Client: What is the target, and where does the binder sit on it?

Consultant: It is a bacterial 6-carboxy-5,6,7,8-tetrahydropterin synthase. The site spans several beta strands and neighbouring loops, and is rich in histidine.

Client: The target sequence is: MKIHHIQLSASYDIYASHILKNPKWNAQKNKKVFGHCARLHGHQYRAIVTVAGKINSESGMLINGYDLDALVKKHILEYLDHHHLNEADPFFKTHLPTAEWIAVFIFKKLKNKLPKNCKLTKVRVYETPNLYVDYPN

The starting design, a 90-residue minibinder, is: MREETYTVHFTNAPSKDPDELKLHAFATRGGGSYPATEIRLSRRRPRRRFRLELEDGETLPVVARLTEEALRRLRRGRPPASREVTVEVR

Predicted complex (target, then binder):
Amino acid sequence: MKIHHIQLSASYDIYASHILKNPKWNAQKNKKVFGHCARLHGHQYRAIVTVAGKINSESGMLINGYDLDALVKKHILEYLDHHHLNEADPFFKTHLPTAEWIAVFIFKKLKNKLPKNCKLTKVRVYETPNLYVDYPN
Amino acid sequence: MREETYTVHFTNAPSKDPDELKLHAFATRGGGSYPATEIRLSRRRPRRRFRLELEDGETLPVVARLTEEALRRLRRGRPPASREVTVEVR
Repeated sequence: MKIHHIQLSASYDIYASHILKNPKWNAQKNKKVFGHCARLHGHQYRAIVTVAGKINSESGMLINGYDLDALVKKHILEYLDHHHLNEADPFFKTHLPTAEWIAVFIFKKLKNKLPKNCKLTKVRVYETPNLYVDYPN
Repeated sequence: MREETYTVHFTNAPSKDPDELKLHAFATRGGGSYPATEIRLSRRRPRRRFRLELEDGETLPVVARLTEEALRRLRRGRPPASREVTVEVR
């Protein structure tokens, strides 16, 4: 019998505030490198998680979308959405909350929370509608 | 000229005072990057007037206020969520 593999992507909005500063730099260098993000401000981020695995022959699904939403809410959104990212998790004590490190954070937090038949293959984070990062690719 | 609608978001930041809610407020019109203002609300100061900076550099005078539910949670020693704050343009 042929085994059918599928990828499923789900999209989540994250409203969060952050400030990007290297404490070893003066204000001029921080402004030059980080621009407006060197001052406190907020973003509407969009995070897309992509999972892969086999279609279950009895249900016809890879994963129930409501179950995926619950896992993302529990492990990601409750920590990031409507939070100040710089102080939202110990991870951000050692990593500036850039879109790049947010994508890494989401991937690391979710990868071991999925059912065994699902593998997290990618996290995409839009910092603005026109700018995104992918992790691990 | 078209009227524009902003959505005001409050994000939580940790506070050392358990009776205090430290928030960062910003107004959005969709995706993007927006200036934010730090404010503090508590049982003793359940509302705050401030100027909310918009993306074009203009400011709006607003009042942020804890809901009655937020006040009940604070009286029971429980922190309110940012969604338990309302805002009114003045």

What is the evidence for each substitution's effect?

Consultant: All structures and binding changes here are computed predictions, not measurements. Each design is compared with the template, meaning the best design so far.

Client: What does N12I do to the starting design?

Consultant: It is predicted to weaken binding. Binder position 12, in the first strand, makes backbone hydrogen bonds with the target's His82 and His84, and isoleucine keeps them. Elsewhere, the binder's Phe10 gains a backbone bond to His82 while His9 loses its bond there, and the binder's Gly31 and Gly32 lose theirs to the target's Gln44. The branched side chain may shift how the binder sits.

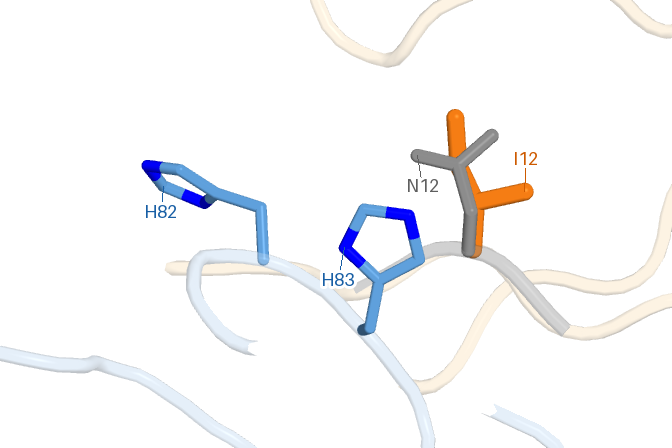
N12I beside the target's His82 and His83, with the old side chain gray, the new one orange and target residues blue. Each close-up shows one of several predicted models, with close polar atoms joined by dashes; only those that persist from model to model count as bonds in the text.

Client: And T11Q?

Consultant: The modelled interaction is essentially unchanged. The binder's Thr11 lies against the target's Ala16, Ser17, His82 and His83, and hydrogen-bonds to Ser17. Glutamine keeps that packing and reaches the target's Tyr15, but gives up the bond. Either the bond matters little or the extra reach makes up for it. The template stays.

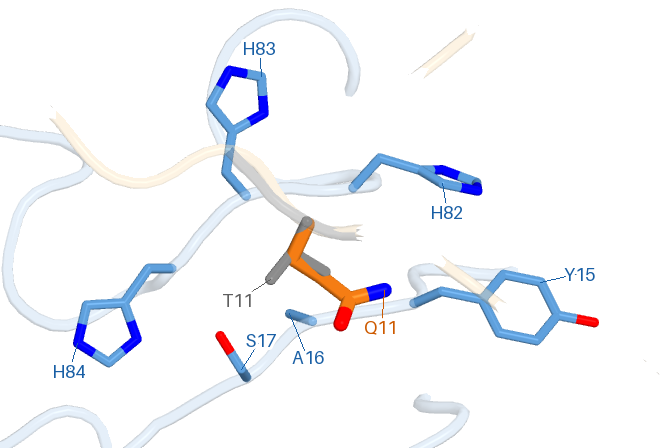
T11Q among the target's Tyr15 to Ser17 and His82 to His84.

Client: What about A13I+K22Y?

Consultant: The predicted effect is negative. Isoleucine at binder position 13 rests on the target's His84, as alanine does, and neither lysine nor tyrosine at 22, in the second strand, has a stable target contact. The binder's Gly31 and Gly32 again lose their backbone bonds to the target's Gln44. Neither substitution can be singled out as the cause.

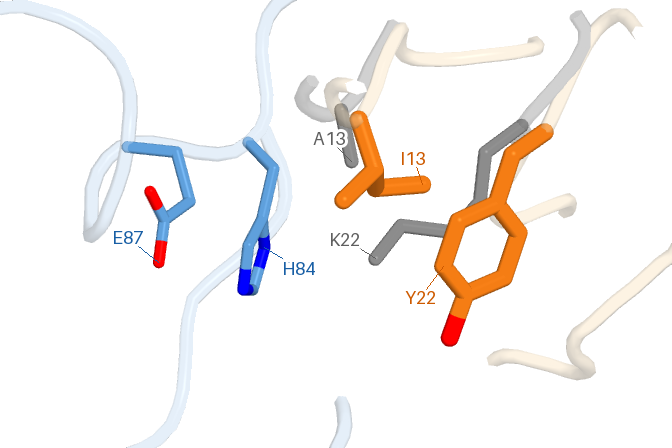
A13I+K22Y, shown with the target's His84 and Glu87.

Client: How does E38Q fare?

Consultant: Predicted binding stays about level. The binder's Glu38, in the fourth strand, only grazes the target's Leu40, and so does glutamine. The charge appears to matter little at this fringe of the interface, and the template is retained.

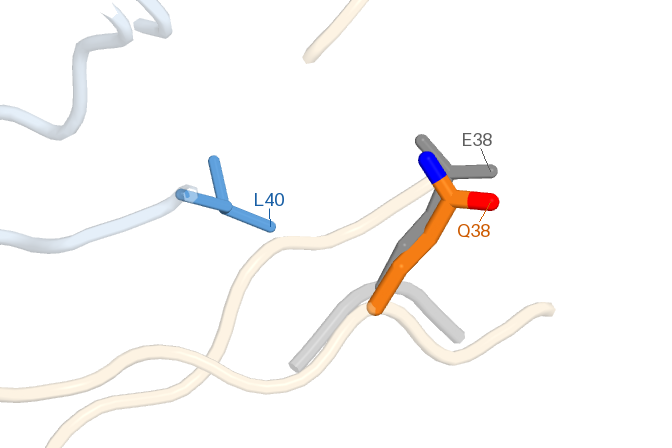
E38Q near the target's Leu40.

Client: What happens with A36L?

Consultant: The modelled interaction gets much weaker. The binder's Ala36, also in the fourth strand, nestles against the target's Leu40 and His41 and shares a backbone hydrogen bond with Leu40. Leucine touches the same residues without that bond. Other links go too, including the salt bridge from the binder's Glu53 to the target's Arg39. A larger side chain probably keeps the surfaces from settling together.

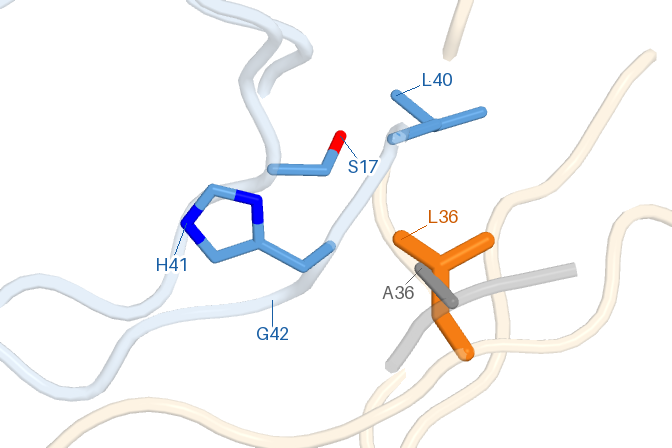
A36L with the target's Ser17, Leu40, His41 and Gly42.

Client: And T11A+F26L?

Consultant: This pair is predicted to strengthen binding, and it becomes the template. Alanine at binder position 11 stays against the target's His82 and His83 but cannot make threonine's bond to Ser17. In the second strand, the binder's Phe26 covers the target's Tyr15, Ala16 and Gly42, whereas leucine keeps only Gly42. Backbone bonds from the binder's Gly32 and Ala36 also drop out, so the contacts do not explain the gain. Smaller side chains may fit more comfortably, but neither substitution can take the credit alone.

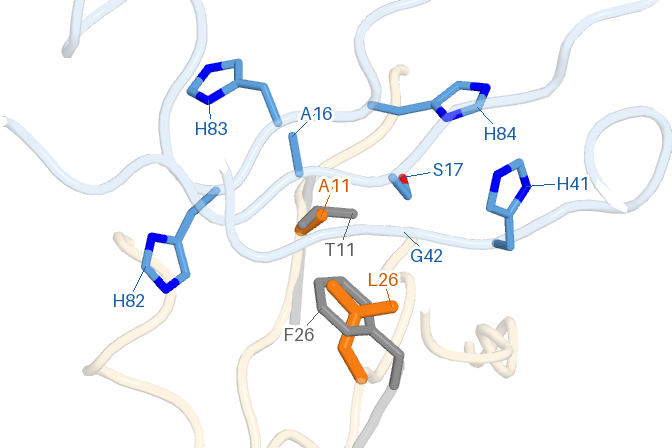
T11A+F26L with the target's Ala16, Ser17, His41, Gly42 and His82 to His84.

Client: What does G31I do?

Consultant: The predicted effect is positive, so Ile31 is carried forward. Glycine in this binder loop offers only a backbone hydrogen bond to the target's Gln44. Isoleucine reaches a fresh patch of the target: Arg46, Tyr126, Glu127, Thr128 and Pro129. Meanwhile the binder's Thr28 and Gly30 take over bonding to Gln44. The likely benefit is nonpolar surface buried against the rings and the carbon-rich parts of those side chains.

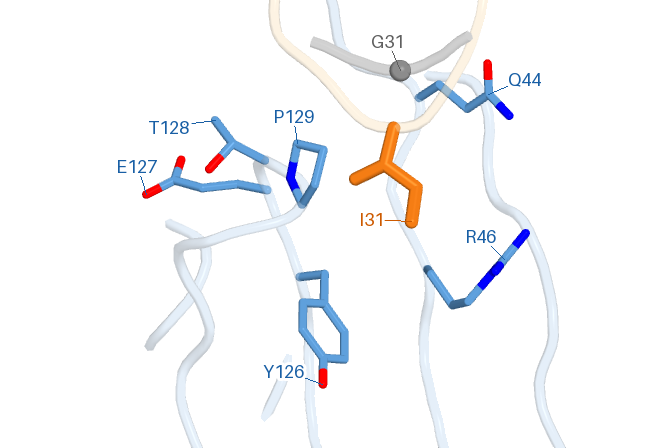
G31I with the target's Gln44, Arg46 and Tyr126 to Pro129.

Client: What about A11Y?

Consultant: It is predicted to weaken binding sharply. In the current template, the binder's Ala11 touches the target's Ala16, His82 and His83. Tyrosine keeps the histidine contacts and adds hydrogen bonding to the target's Ser17, including its backbone, but leaves Ala16. The new bonding evidently does not pay for the change, perhaps because a rigid ring is hard to accommodate where flexible glutamine is tolerated.

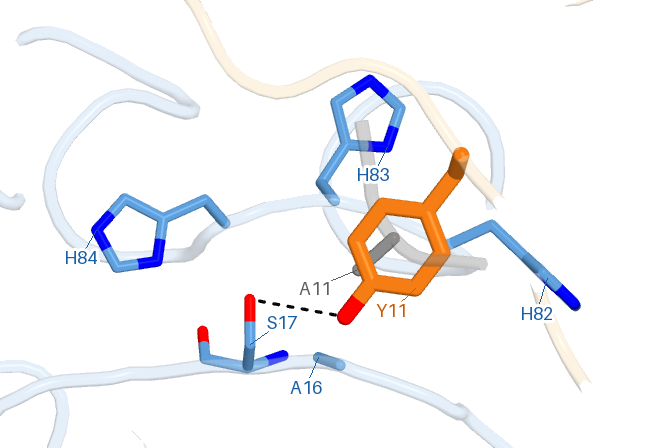
A11Y among the target's Ala16, Ser17 and His82 to His84.

Client: How about I31R?

Consultant: The modelled interaction gets weaker. Arginine forms a salt bridge with the target's Asp13 and touches its Gln44 and Pro129, but abandons isoleucine's contacts with Arg46 and Tyr126 to Thr128. The binder's Thr28 also lets go of Gln44. An exposed salt bridge competes with water, and here it seems a poor trade for nonpolar packing.

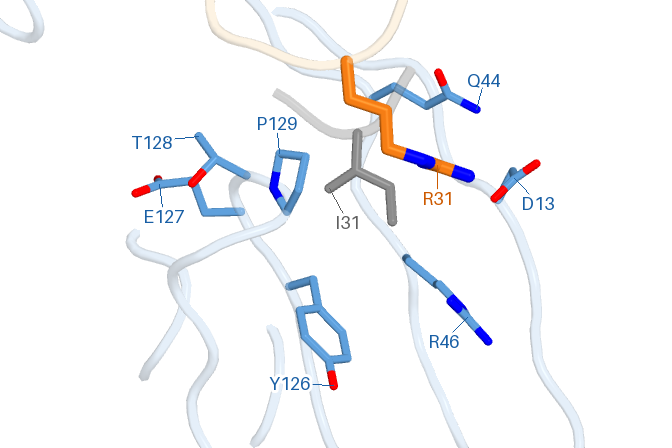
I31R with the target's Asp13, Gln44, Arg46 and Tyr126 to Pro129.

Client: And N12L?

Consultant: Binding is predicted to strengthen, and Leu12 joins the template. It keeps asparagine's backbone bonds with the target's His82 and His84, so the visible changes are next door. The binder's Phe10 replaces His9 in bonding to His82 and also packs against it, while the binder's Ala11 meets the target's Ser17. Leucine may seat the strand better. Hydrophobicity alone is an unlikely explanation, since isoleucine has a negative predicted effect, albeit on the starting design.

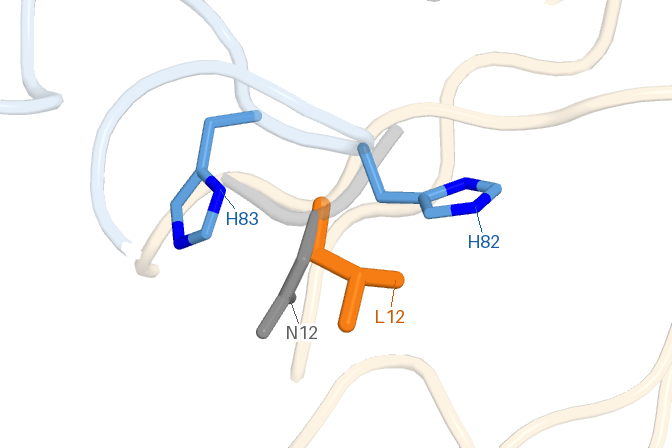
N12L beside the target's His82 and His83.

Client: What does E38Q do on this template?

Consultant: Again the predicted effect is neutral. Both side chains merely brush the target's Leu40, and no other contact changes. The binder keeps Glu38.

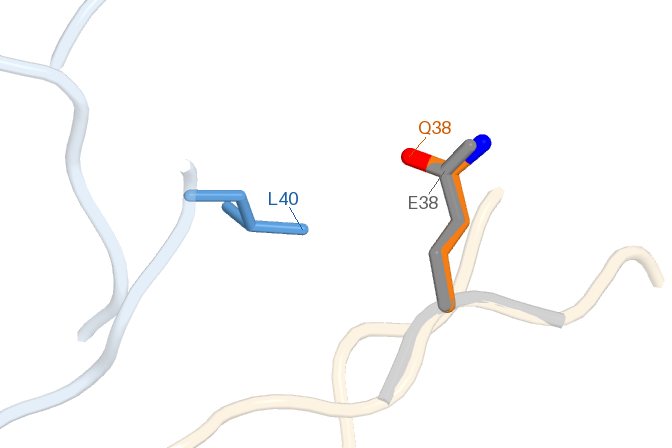
E38Q next to the target's Leu40.

Client: What about R29E?

Consultant: This charge reversal is predicted to weaken binding. Either residue in this binder loop hardly reaches the target's Gln44, so direct contacts give no explanation. Farther off, a salt bridge appears between the binder's Arg83 and the target's Asp81, but the binder's Phe10 loses the target's His82 and Ala11 loses its Ser17. The effect may be indirect.

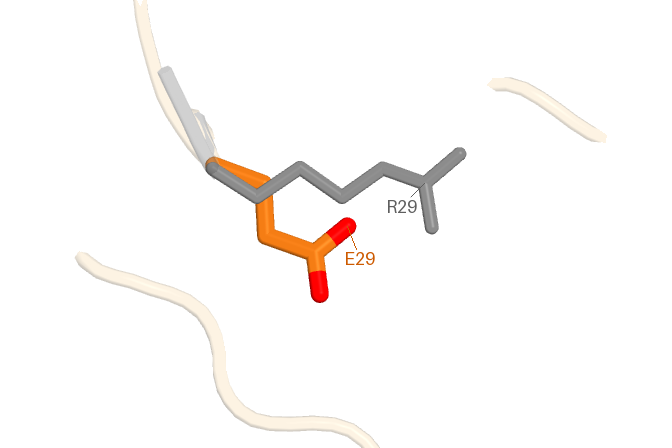
R29E, with no target residue close enough to be drawn.

Client: And A11T+I31G?

Consultant: The predicted effect is strongly negative. Both binder positions return to their starting residues. Thr11 regains its hydrogen bond to the target's Ser17, and Gly31 its backbone bond to the target's Gln44, but the packing on the target's Arg46, Tyr126, Thr128 and Pro129 vanishes. The binder's Phe10 also leaves the target's His82. Given the result for G31I alone, losing isoleucine probably contributes; threonine's share is unresolved.

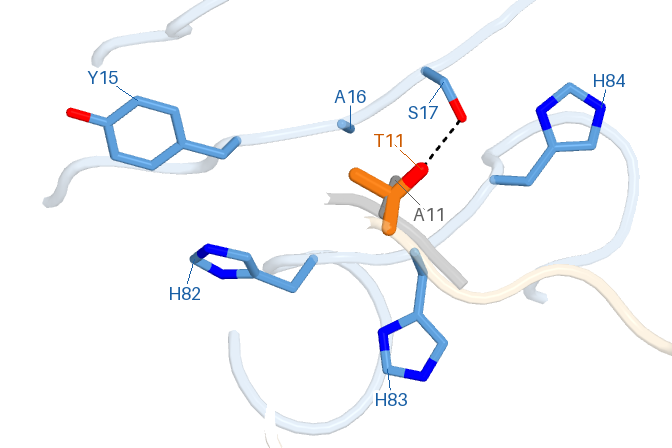
A11T among the target's Tyr15 to Ser17 and His82 to His84.

Client: How does A36Y fare?

Consultant: The modelled interaction weakens. Tyrosine lies against the target's Leu40 and His41, just as alanine does, so its bulk buys no new partner, and the binder's Ala11 loses touch with the target's His82. Together with the leucine result, this suggests that binder position 36 prefers a small side chain.

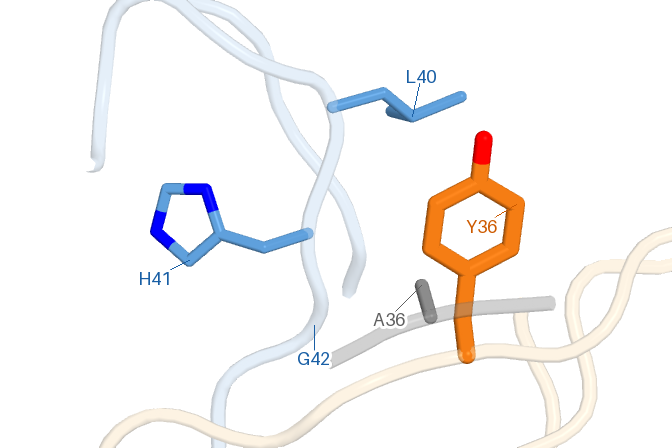
A36Y with the target's Leu40, His41 and Gly42.

Client: What happens with A11L+L26F?

Consultant: Predicted binding gets much weaker. Leucine at binder position 11 trades the target's Ser17 for His84, and phenylalanine at 26 trades the target's His43 for Tyr15 and Ala16. The binder's Phe10 and Leu12 lose their backbone bonds to the target's His82. Both enlarged side chains touch Ala16, so they may crowd that spot and pry the first strand away, though their separate effects are unknown.

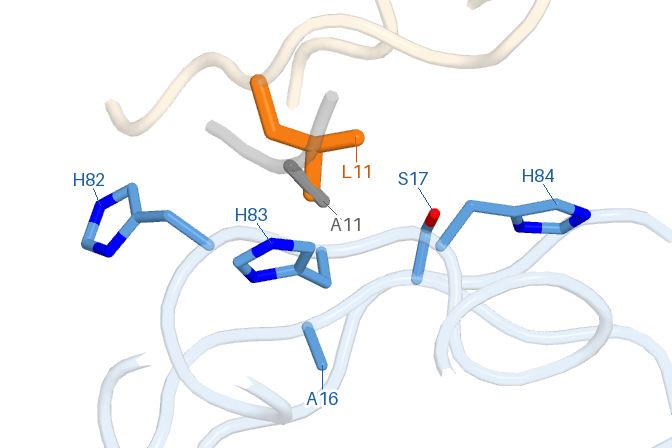
A11L among the target's Ala16, Ser17 and His82 to His84.

Client: And L12S?

Consultant: The predicted effect is negative. Serine preserves the backbone bonds with the target's His82 and His84, but the neighbouring contacts that come with leucine disappear: the binder's Phe10 leaves His82, and Ala11 leaves the target's Ser17. This supports the idea that the side chain at 12 acts by positioning its strand.

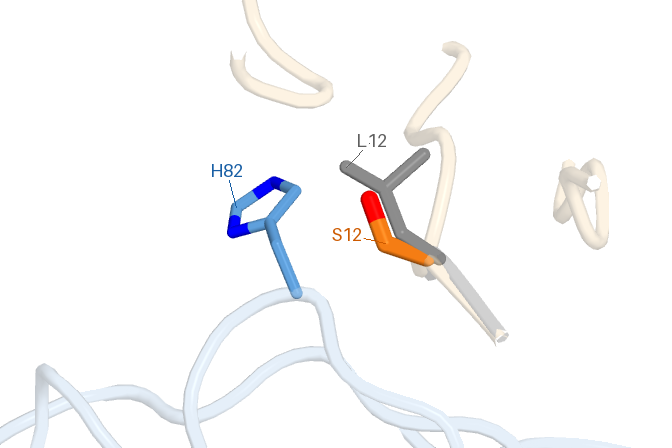
L12S beside the target's His82.

Client: What about F10L+E38D?

Consultant: The pair is predicted to weaken binding. The binder's Phe10 packs against the target's His82 and bonds to it through the backbone, whereas leucine scarcely reaches it. Aspartate at 38, like glutamate, only skims the target's Leu40. Losing the ring contact is the more plausible cause, since position 38 tolerates glutamine, but neither substitution is seen alone.

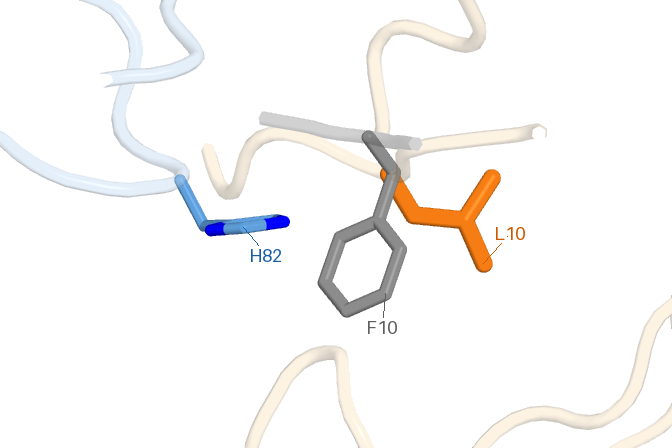
F10L beside the target's His82.

Client: What does L26I do?

Consultant: The modelled interaction hardly changes. The binder's Leu26 touches the target's Gly42 and His43, while isoleucine keeps only Gly42. Either medium-sized aliphatic side chain seems adequate, and leucine stays in the template.

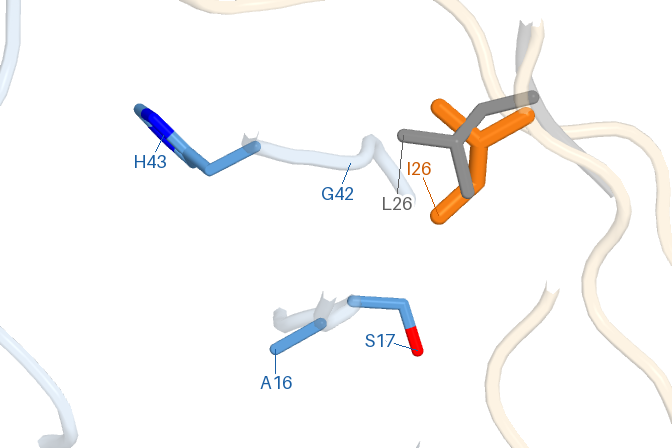
L26I with the target's Ala16, Ser17, Gly42 and His43.

Client: Which design comes out best overall?

Consultant: The one carrying T11A+N12L+F26L+G31I. It is predicted to bind much more strongly than the starting design, and its modelled interface is a confident one.

Its sequence is: MREETYTVHFALAPSKDPDELKLHALATRGIGSYPATEIRLSRRRPRRRFRLELEDGETLPVVARLTEEALRRLRRGRPPASREVTVEVR

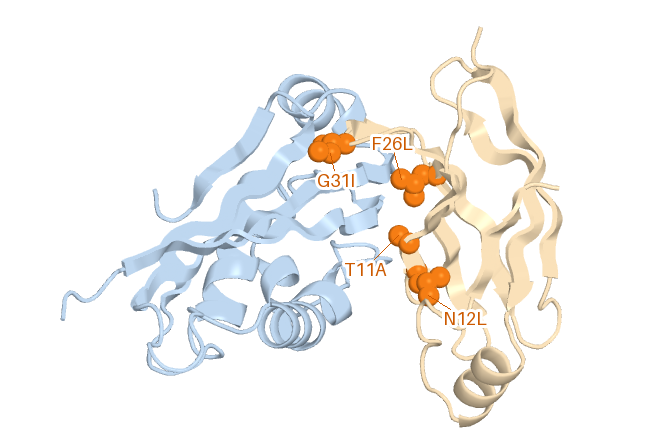
The final complex, with the target pale blue, the binder pale orange and side chains that differ from the start as orange spheres.

Client: So what does this target want from a binder?

Consultant: The predictions favor strands that pair with the target through the backbone: binder Phe10 and Leu12 with the target's His82, Leu12 also with its His84, and binder Gly32 and Tyr34 with its Gly42 to Gln44. The binder's His24 adds a hydrogen bond to the target's Ser17, and Thr28 one to its Gln44.

Among binder side chains, they favor nonpolar isoleucine at 31, against the target's Arg46, Tyr126, Thr128 and Pro129. They favor leucine at 12 and, less certainly, phenylalanine at 10. Alanine at 11 works together with leucine or isoleucine at 26, and alanine suits 36, against the target's Leu40 and His41. Position 38 accepts glutamate or glutamine.

They argue against bulk at 36, tyrosine at 11, and leucine at 11 combined with phenylalanine at 26. Glycine or arginine at 31, isoleucine or serine at 12, and glutamate at 29 are also disfavored. In these models, a new hydrogen bond or salt bridge is a poor bargain when it comes at the cost of fit.